The binder, an antibody Fv, covers a largely β-stranded face of the peptidoglycan-binding LysM protein from Cellvibrio sp. PSBB006, along with an adjoining loop. All structures and binding effects described here are inferred by computation, and none has been observed experimentally.

Target sequence: MIQFSIKPRLCVLAAKEEVCRDELEVTWAAEEARSLCLYQSGESMPLRCWENQTQGAYQFNITASTSVDFHLREEEGTQALGSEVFEVVYDQKKFRKQRRNPWSFF

Starting design: VH: QVQLQQSGAEVMKPGASVKISCKGTGYSLDEIISEWVKQRPGHGLERIGEINIYYGITNYNEKFRGKATFTADKSSKTAYMQLSSLTSEDSAVYYCARLNVYTYAAEYWGQGTSVTVSS VL: DVLMTQTPLSLPVSLGDQASISCRSSQSLSNGYGSNSLEWYLQKPGQSPKLLIYKVSKRFSGVPDRFSGSGSGTDFTLKISRVEAEDLGVYYCFQNLDFPPTFGGGTKLEIK

The two are predicted to dock like this:
Amino acid sequence: MIQFSIKPRLCVLAAKEEVCRDELEVTWAAEEARSLCLYQSGESMPLRCWENQTQGAYQFNITASTSVDFHLREEEGTQALGSEVFEVVYDQKKFRKQRRNPWSFF
Amino acid sequence: QVQLQQSGAEVMKPGASVKISCKGTGYSLDEIISEWVKQRPGHGLERIGEINIYYGITNYNEKFRGKATFTADKSSKTAYMQLSSLTSEDSAVYYCARLNVYTYAAEYWGQGTSVTVSS
Amino acid sequence: DVLMTQTPLSLPVSLGDQASISCRSSQSLSNGYGSNSLEWYLQKPGQSPKLLIYKVSKRFSGVPDRFSGSGSGTDFTLKISRVEAEDLGVYYCFQNLDFPPTFGGGTKLEIK
């Protein structure tokens, strides 16, 4: 079993913001030594790998306009062993104000 | 074979900013992380931080947060480090290195860039 | 931060001697299966650093087999079986397991 975590997990964009800029900390731990690579999902190149470790950590600054999925795979494997999402969401209050048009209820 | 060419020596006044470049040739898909290291005369090596040239993600040793800023140009395989608000403490040789994402080891090093801050 | 302590600070040798350099980390770099984050670098006089050893014991391409690395947990050693003039310089250990990555203070290998 692999424990995989990212912090923070959420960025809320204000009305004037186009991108989230955050410092992420990625950590993982396993009961037995593993050789794992960290990926951004949909990309073929890992961000980094660890060989024969029971834990790993990686901190980095990210700029994102949409949610970013991260996963761990074994160096030789294709199956994700843990997945986490850095969520990017927009201020919901602006959408509710736009929907107050009474005619839109149809 | 990856080779790294750094920009030339700089003589700067206190309070100025300087931008150092590190261009890679012979670049493979695996050597996309550029690490930056400071060495003052008679001192050891200090890691400043890194930039992933492909993804644009960065990290900084807390000691250098606000002092150093990394950027990169993916198409020219060039990493940049800007040092701001220069003081005599910033006089050093600055190295870039390129890491393989799988080994995460600094396999290739530039020749170094001397920065001298004189009042 | 992980503190990396090297001993000795200076190591005078005669050519042909065996040399041994110690690196100690302030916290474990491995889980008992072997460390994969400990590296050794050589900076020859007037040159940039060069990678010698990564993952504790793996020699980088082109590094002579007289260089060997070993250790686990908090204690690591670089050995040079027969010192040659081209081996002179400052040796640094480096950990890249825990954030932030850190260098040791260096060990100068010099001729008596």

Numbering runs sequentially along each chain and follows no antibody scheme. Binder residues are marked VH or VL, and unmarked residues belong to the target. Each round edits the parent, the best design so far.

## Round 1: CDR-H3 and CDR-L1

VH Y102H, VH Y104K and VL Y33S together give a predicted loss. In CDR-H3, VH Y102 lies against C37, P46 and C49, whereas histidine reaches only C49. VH K104 gives up the tyrosine's contact with Y58 and puts a positive charge beside R48, which is probably unfavorable. VL S33 still hydrogen-bonds to the N52 backbone. The parent stays.

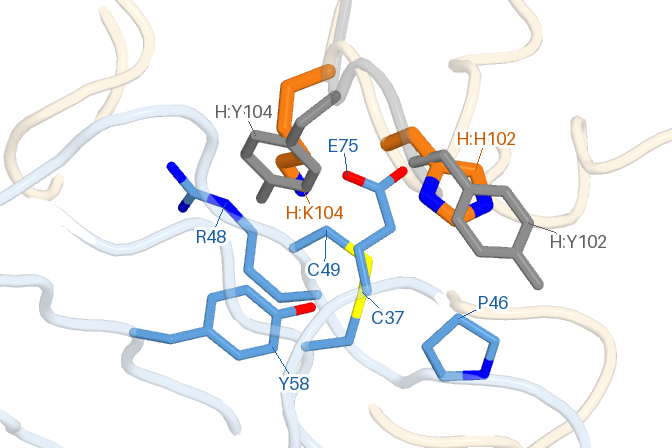
VH Y102H and Y104K near P46, R48, C49 and Y58, with old side chains gray, new ones orange and target residues blue. Throughout, dashed lines are the polar contacts of just the one model drawn; only those that persist from model to model count as bonds in the text.

## Round 2: CDR-H2 and two VL loops

With VH E50L, VH Y55I, VL N36P and VL L97M, predicted binding is about unchanged. VH L50 cannot hydrogen-bond to Y58, VH I55 keeps E43 but loses L47 and M45, and VL P36 drops the bonds to the E51 and N52 backbone. New contacts may compensate, including VL M97 against W50 and Q53. Nothing is carried forward.

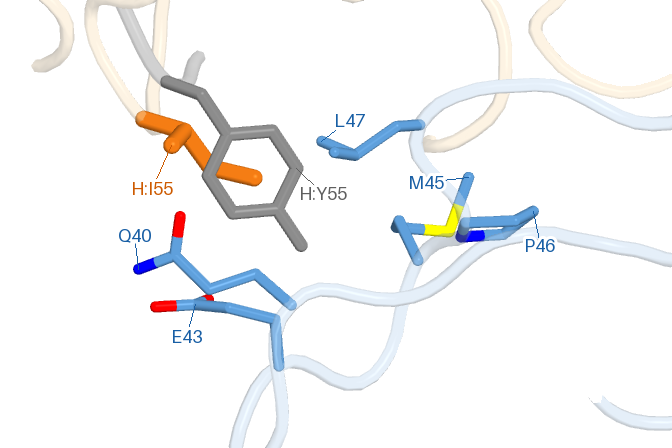
VH Y55I beside E43, M45 and L47.

## Round 3: Four edits across both chains

VH L29T, VH Y55E, VH I57V and VL F99Q come out far behind in the prediction and are dropped. No reliable complex emerges, so the new contacts are unknown. One plausible cause is VH Y55E in CDR-H2, which replaces a ring lying against E43 and L47 with a charge that would repel E43.

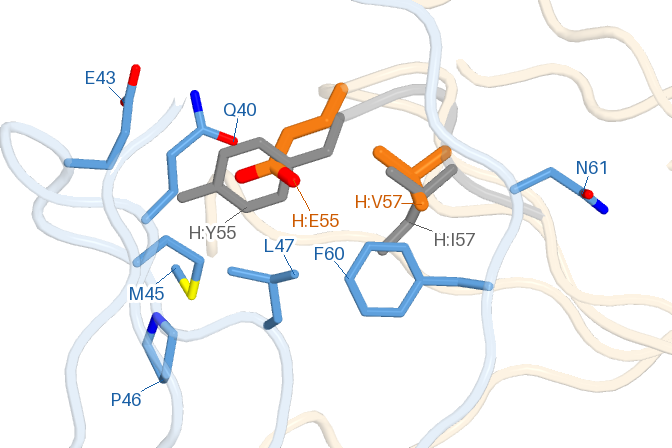
VH Y55E and I57V overlaid on the parent's pose, near E43, L47 and F60.

## Round 4: CDR-H2, CDR-H3 and CDR-L3

VH I57W, VH Y104F and VL F99T finish level with the parent in silico and are not kept. Tryptophan extends the contact with L47 and F60 to I62 and T63. VH F104 still meets R48 and Y58, suggesting that the tyrosine hydroxyl is dispensable. VL T99 trades packing against Q59 for a hydrogen bond to it.

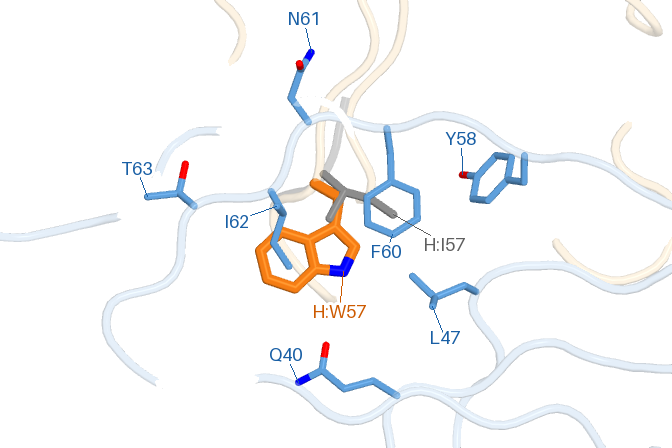
VH I57W with L47, F60, I62 and T63.

## Round 5: VH position 58

VH T58S alone makes no appreciable predicted difference. This CDR-H2 residue goes from several hydrogen bonds with N61 to just the one between backbones. That bond needs no particular side chain, which may explain the tolerance. The parent keeps threonine.

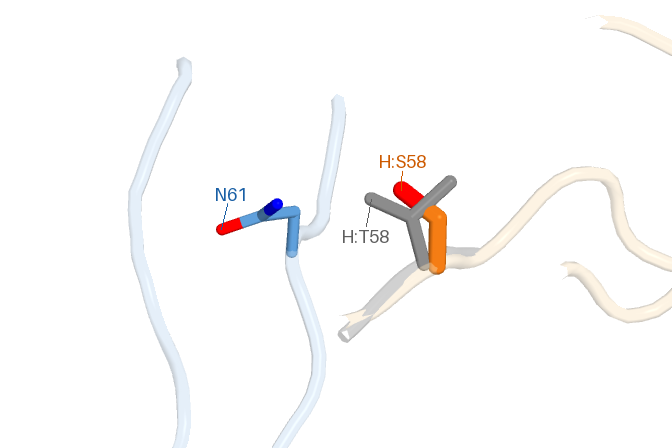
VH T58S next to N61.

## Round 6: CDR-H2 tyrosines and two other sites

The combination of VH Y54L, VH Y55R, VH V101I and VL S35Y is predicted to bind worse and is set aside. VH L54 loses the tyrosine's hydrogen bond to E43, and VL Y35 finds no lasting partner. VH I101 preserves the valine's contacts. VH R55 adds a salt bridge to E43, but pairing those charges does not rescue the set.

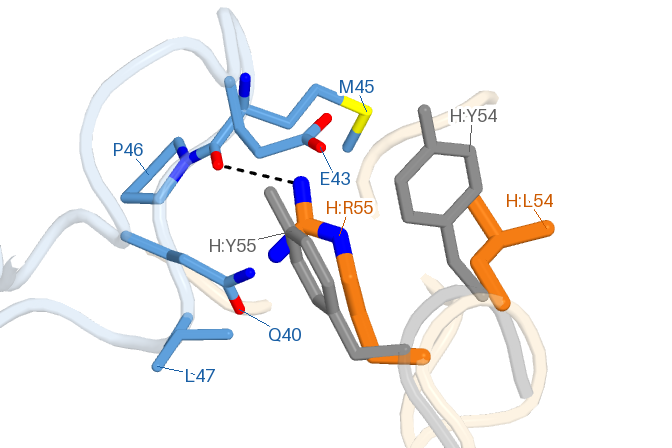
VH Y55R and Y54L near E43, M45 and L47.

## Round 7: VH position 52

VH N52M by itself causes a large predicted loss and is discarded. The CDR-H2 asparagine only grazes L47, yet with methionine the complex cannot be modelled reliably. The contacts do not explain this. The site may have little room, or asparagine may support the loop's shape.

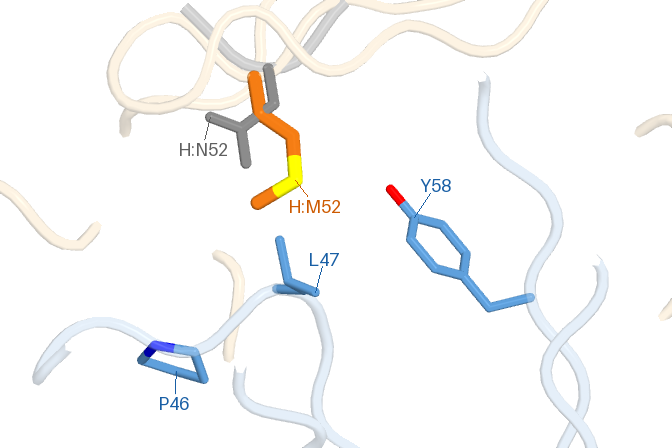
VH N52M near P46, L47 and Y58.

## Round 8: CDR-H2 and CDR-H3

VH E50Y, VH V101Y and VH Y104L underperform badly in silico, yielding no trustworthy pose. In the parent, VH V101 sits against P46 and pairs its backbone with C49, while VH E50 and VH Y104 both engage Y58. Two new rings could crowd this area, and leucine removes the flat face beside R48. The parent stands.

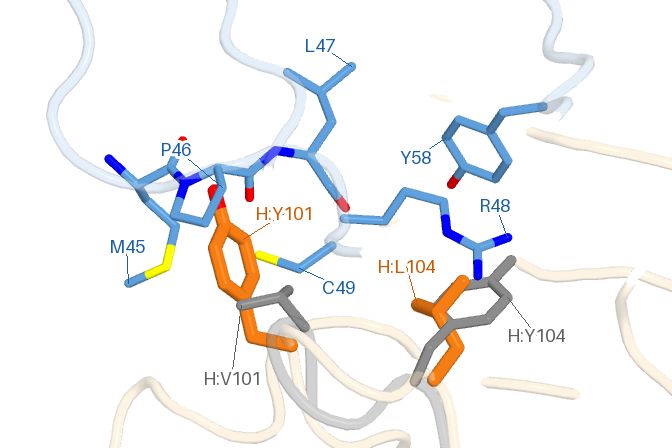
VH V101Y and Y104L overlaid on the parent's pose, near P46, R48, C49 and Y58.

## Round 9: Three VH edits and CDR-L2

Predicted binding is much weaker with VH Y54N, VH N59D, VH V101P and VL K55R, so none is kept. The pose is too uncertain to read. The original residues bond to E43, Q59, C49 and E51, respectively. Proline has no backbone NH and restricts the loop, so VH V101P could disrupt the pairing with C49.

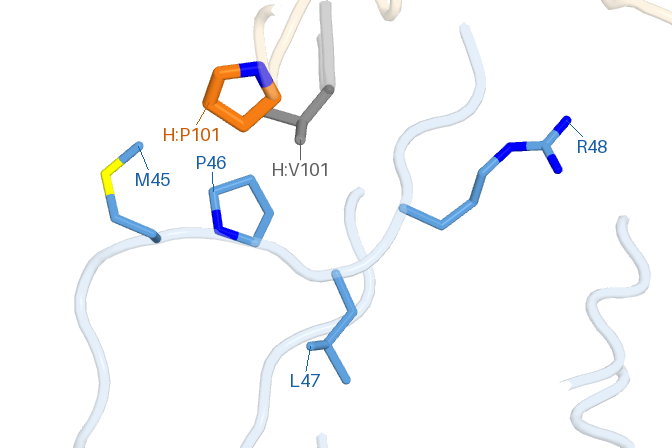
VH V101P beside P46, L47 and R48.

## Round 10: VH position 55

VH Y55L neither gains nor loses in the prediction. Leucine still touches E43 and L47 but cannot hydrogen-bond to the M45 backbone, and the bond from VH Y54 to E43 also disappears. Nonpolar bulk appears sufficient at this CDR-H2 site. Tyrosine remains in the parent.

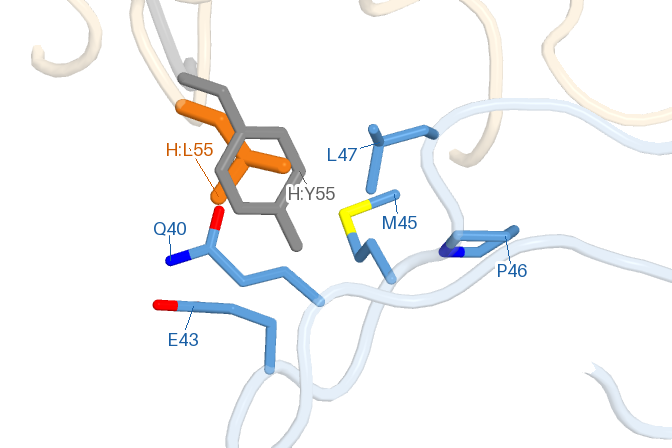
VH Y55L with E43, M45 and L47.

## Round 11: VL position 34

VL G34D gives a predicted gain and becomes the parent. Like glycine, the CDR-L1 aspartate only brushes N52, so direct contact does not account for the result. Nearby, VL N31 picks up packing and a hydrogen bond with Q55, and VH V101 now reaches L47. The edit may act by reshaping its loop.

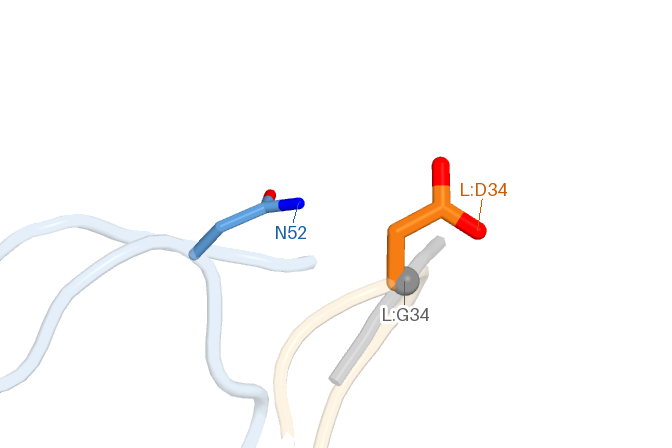
VL G34D near N52.

## Round 12: CDR-L1 and two VH edits

VH L29P, VH N59A, VL N31H and VL D34T come out behind in the prediction. VH A59 cannot hydrogen-bond to the Q59 backbone. VL H31 retains T54 and Q55 but loses the asparagine's bond to Q53, while VL T34 now rests against Q53. The lost polar contacts may be the cost. The parent is unchanged.

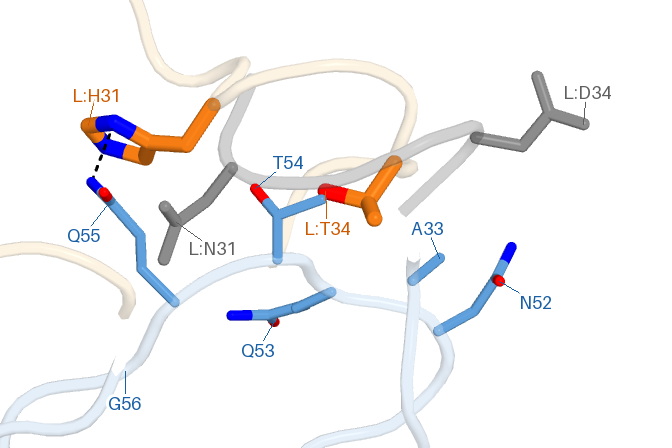
VL N31H and D34T near N52, Q53, T54 and Q55.

## Round 13: CDR-H1, CDR-H3 and CDR-L1

A large predicted loss follows VH I32L, VH Y102R, VH Y104Q and VL N31Q. VH L32 still covers M45, but VH R102 keeps only C49, VH Q104 lets go of Y58, and VL Q31 loses the whole network with Q53, T54 and Q55. Several sites thin out at once, so no single edit can be blamed. All are dropped.

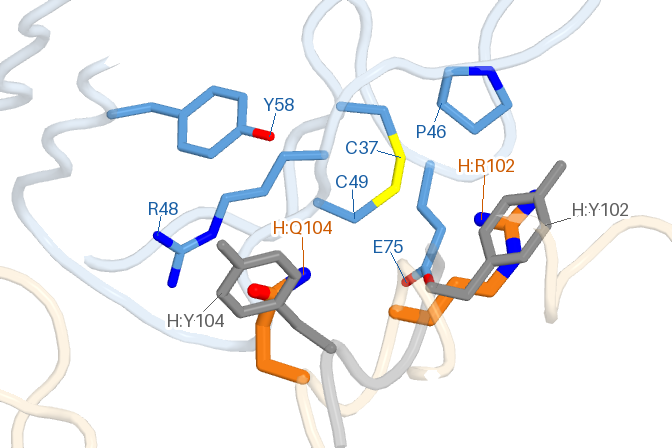
VH Y102R and Y104Q with P46, R48, C49, Y58 and E75.

## Round 14: Three VH loops

VH D30S, VH N52D and VH Y102S are predicted to bind far worse and are not retained. No dependable structure results. Serine is probably too small to cover P46 and C49 as the tyrosine does, and VH N52D adds charge at a position already sensitive in round 7.

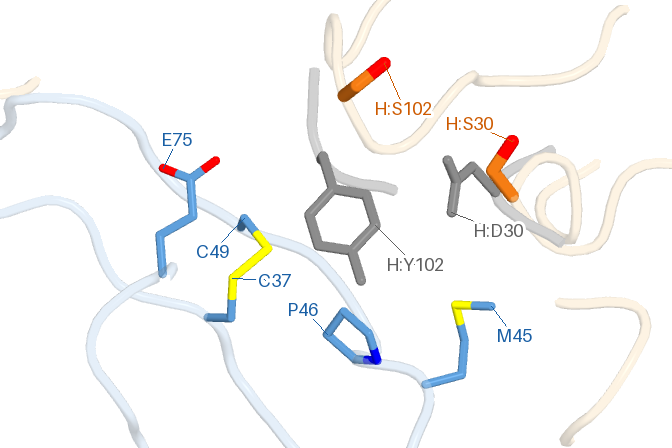
VH Y102S and D30S overlaid on the parent's pose, near C37, M45, P46 and C49.

## Round 15: CDR-H2, CDR-H3 and CDR-L3

VH I57V, VH Y102R and VL L97S outperform the parent in silico, and all carry forward. VH R102 exchanges the tyrosine's packing for a salt bridge with E75. VH V57 keeps F60 but releases L47, whose backbone now bonds to VH N52. VL S97 makes no stable contact. Both VH edits also occur in heavy predicted losses (rounds 3 and 13), so the accompanying edits seem to matter.

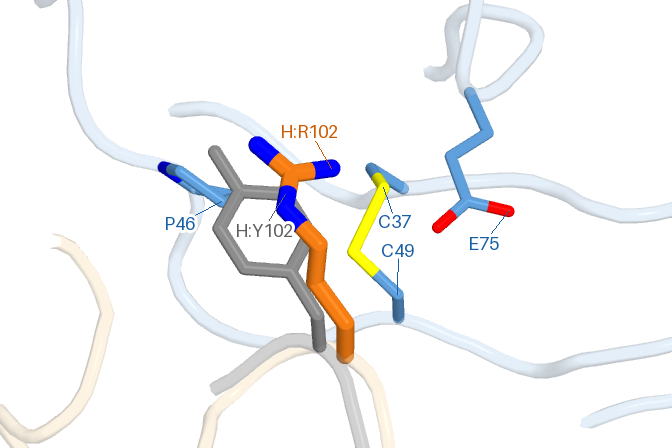
VH Y102R with C37, P46, C49 and E75.

## Round 16: CDR-H1, CDR-H2 and CDR-L1

With VH I33M, VH E50D, VH Y55G and VL D34E, predicted binding is far weaker. In the current parent VL D34 forms a salt bridge with R48 and touches W50, and glutamate preserves both. The likelier costs are in CDR-H2: glycine removes the ring spanning Q40, E43, M45 and L47, and the shorter VH D50 loses the bond to Y58. VH M33 gains contact with Y58, but the set is discarded.

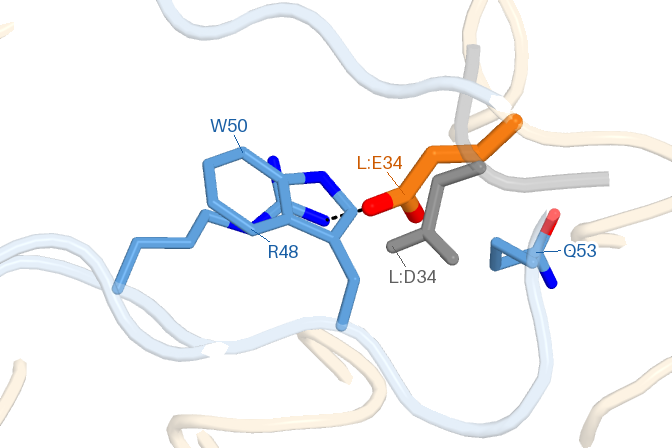
VL D34E with R48, W50 and Q53.

## Round 17: CDR-H1, CDR-H3 and CDR-L1

VH L29F, VH I32Y, VH L99V and VL S35G come out ahead in the prediction and form the new parent. None of the three new VH residues touches the target consistently, and VL G35 keeps only the backbone bond to Q53. The benefit may be indirect: VH E31 takes over M45 from VH I32, VH Y55 bonds to the Q40 backbone, and framework VH R65 regains its salt bridge with E23.

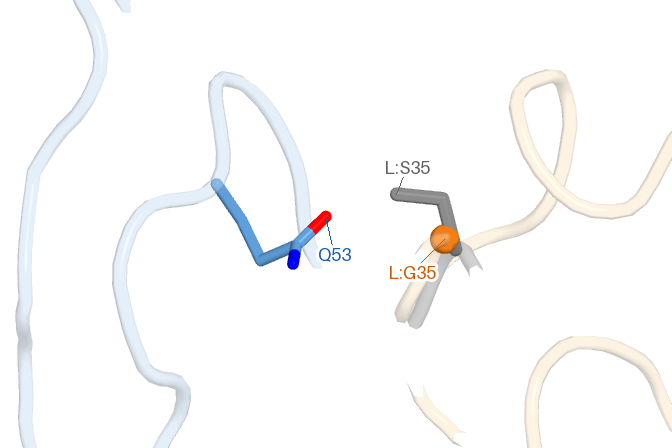
VL S35G beside Q53.

## Round 18: CDR-H2 and CDR-L3

VH Y55K, VH T58S and VL F99G produce a large predicted loss, leaving the parent in place. Lysine forms a salt bridge with E43 but forfeits the bonds to the Q40 and M45 backbone. Glycine abandons the phenylalanine's contacts with A57, Y58 and Q59. Since VH T58S is neutral alone in round 5, the two lost rings are the likelier causes.

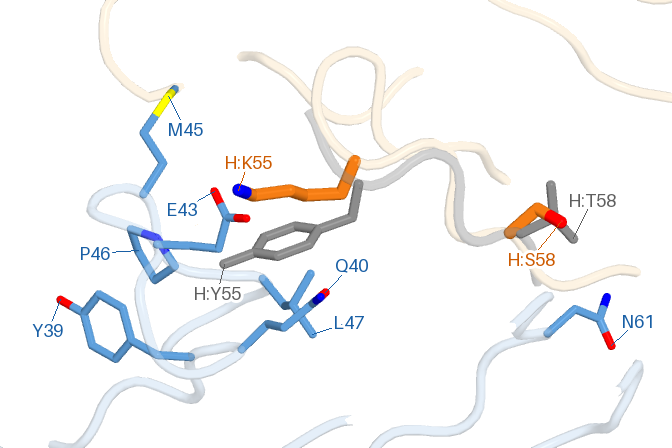
VH Y55K and T58S near Q40, E43, M45, L47 and N61.

## The final design and what the target favors

The best design comes from round 17 and is predicted to bind far better than the start, with a confidently modelled interface. It carries VH L29F, I32Y, I57V, L99V and Y102R, plus VL G34D, S35G and L97S.

Final design: VH: QVQLQQSGAEVMKPGASVKISCKGTGYSFDEYISEWVKQRPGHGLERIGEINIYYGVTNYNEKFRGKATFTADKSSKTAYMQLSSLTSEDSAVYYCARVNVRTYAAEYWGQGTSVTVSS VL: DVLMTQTPLSLPVSLGDQASISCRSSQSLSNGYDGNSLEWYLQKPGQSPKLLIYKVSKRFSGVPDRFSGSGSGTDFTLKISRVEAEDLGVYYCFQNSDFPPTFGGGTKLEIK

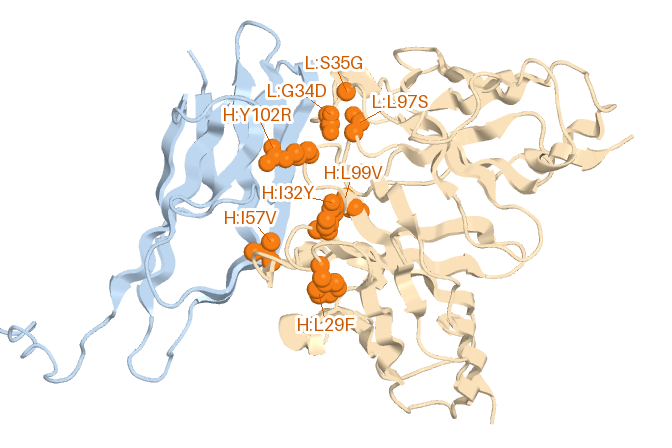
The final complex, with the target pale blue, the binder pale orange and side chains that differ from the start as orange spheres.

Over the stretch from Q40 to L47, the predictions favor tyrosine at VH 54, asparagine at VH 52 and a bulky, uncharged residue at VH 55, where leucine serves about as well as tyrosine. Against R48 and Y58 they favor an aromatic ring at VH 104. Valine suits VH 101, whose backbone pairs with C49, just as that of VH 58 pairs with N61. Arginine can work at VH 102, although the final model shows it against P46 and C49 without the E75 salt bridge.

On the VL side, the predictions favor aspartate at VL 34, which ends up beside R48 and W50, and asparagine at VL 31 near Q55. Phenylalanine at VL 99 covers A57 to Q59, though a set containing threonine there holds level.

The clearest edit to avoid is VH N52M. Charge or glycine at VH 55, non-aromatic residues at VH 104 and replacements at VH 101 all accompany predicted losses, though only ever in combination with other edits.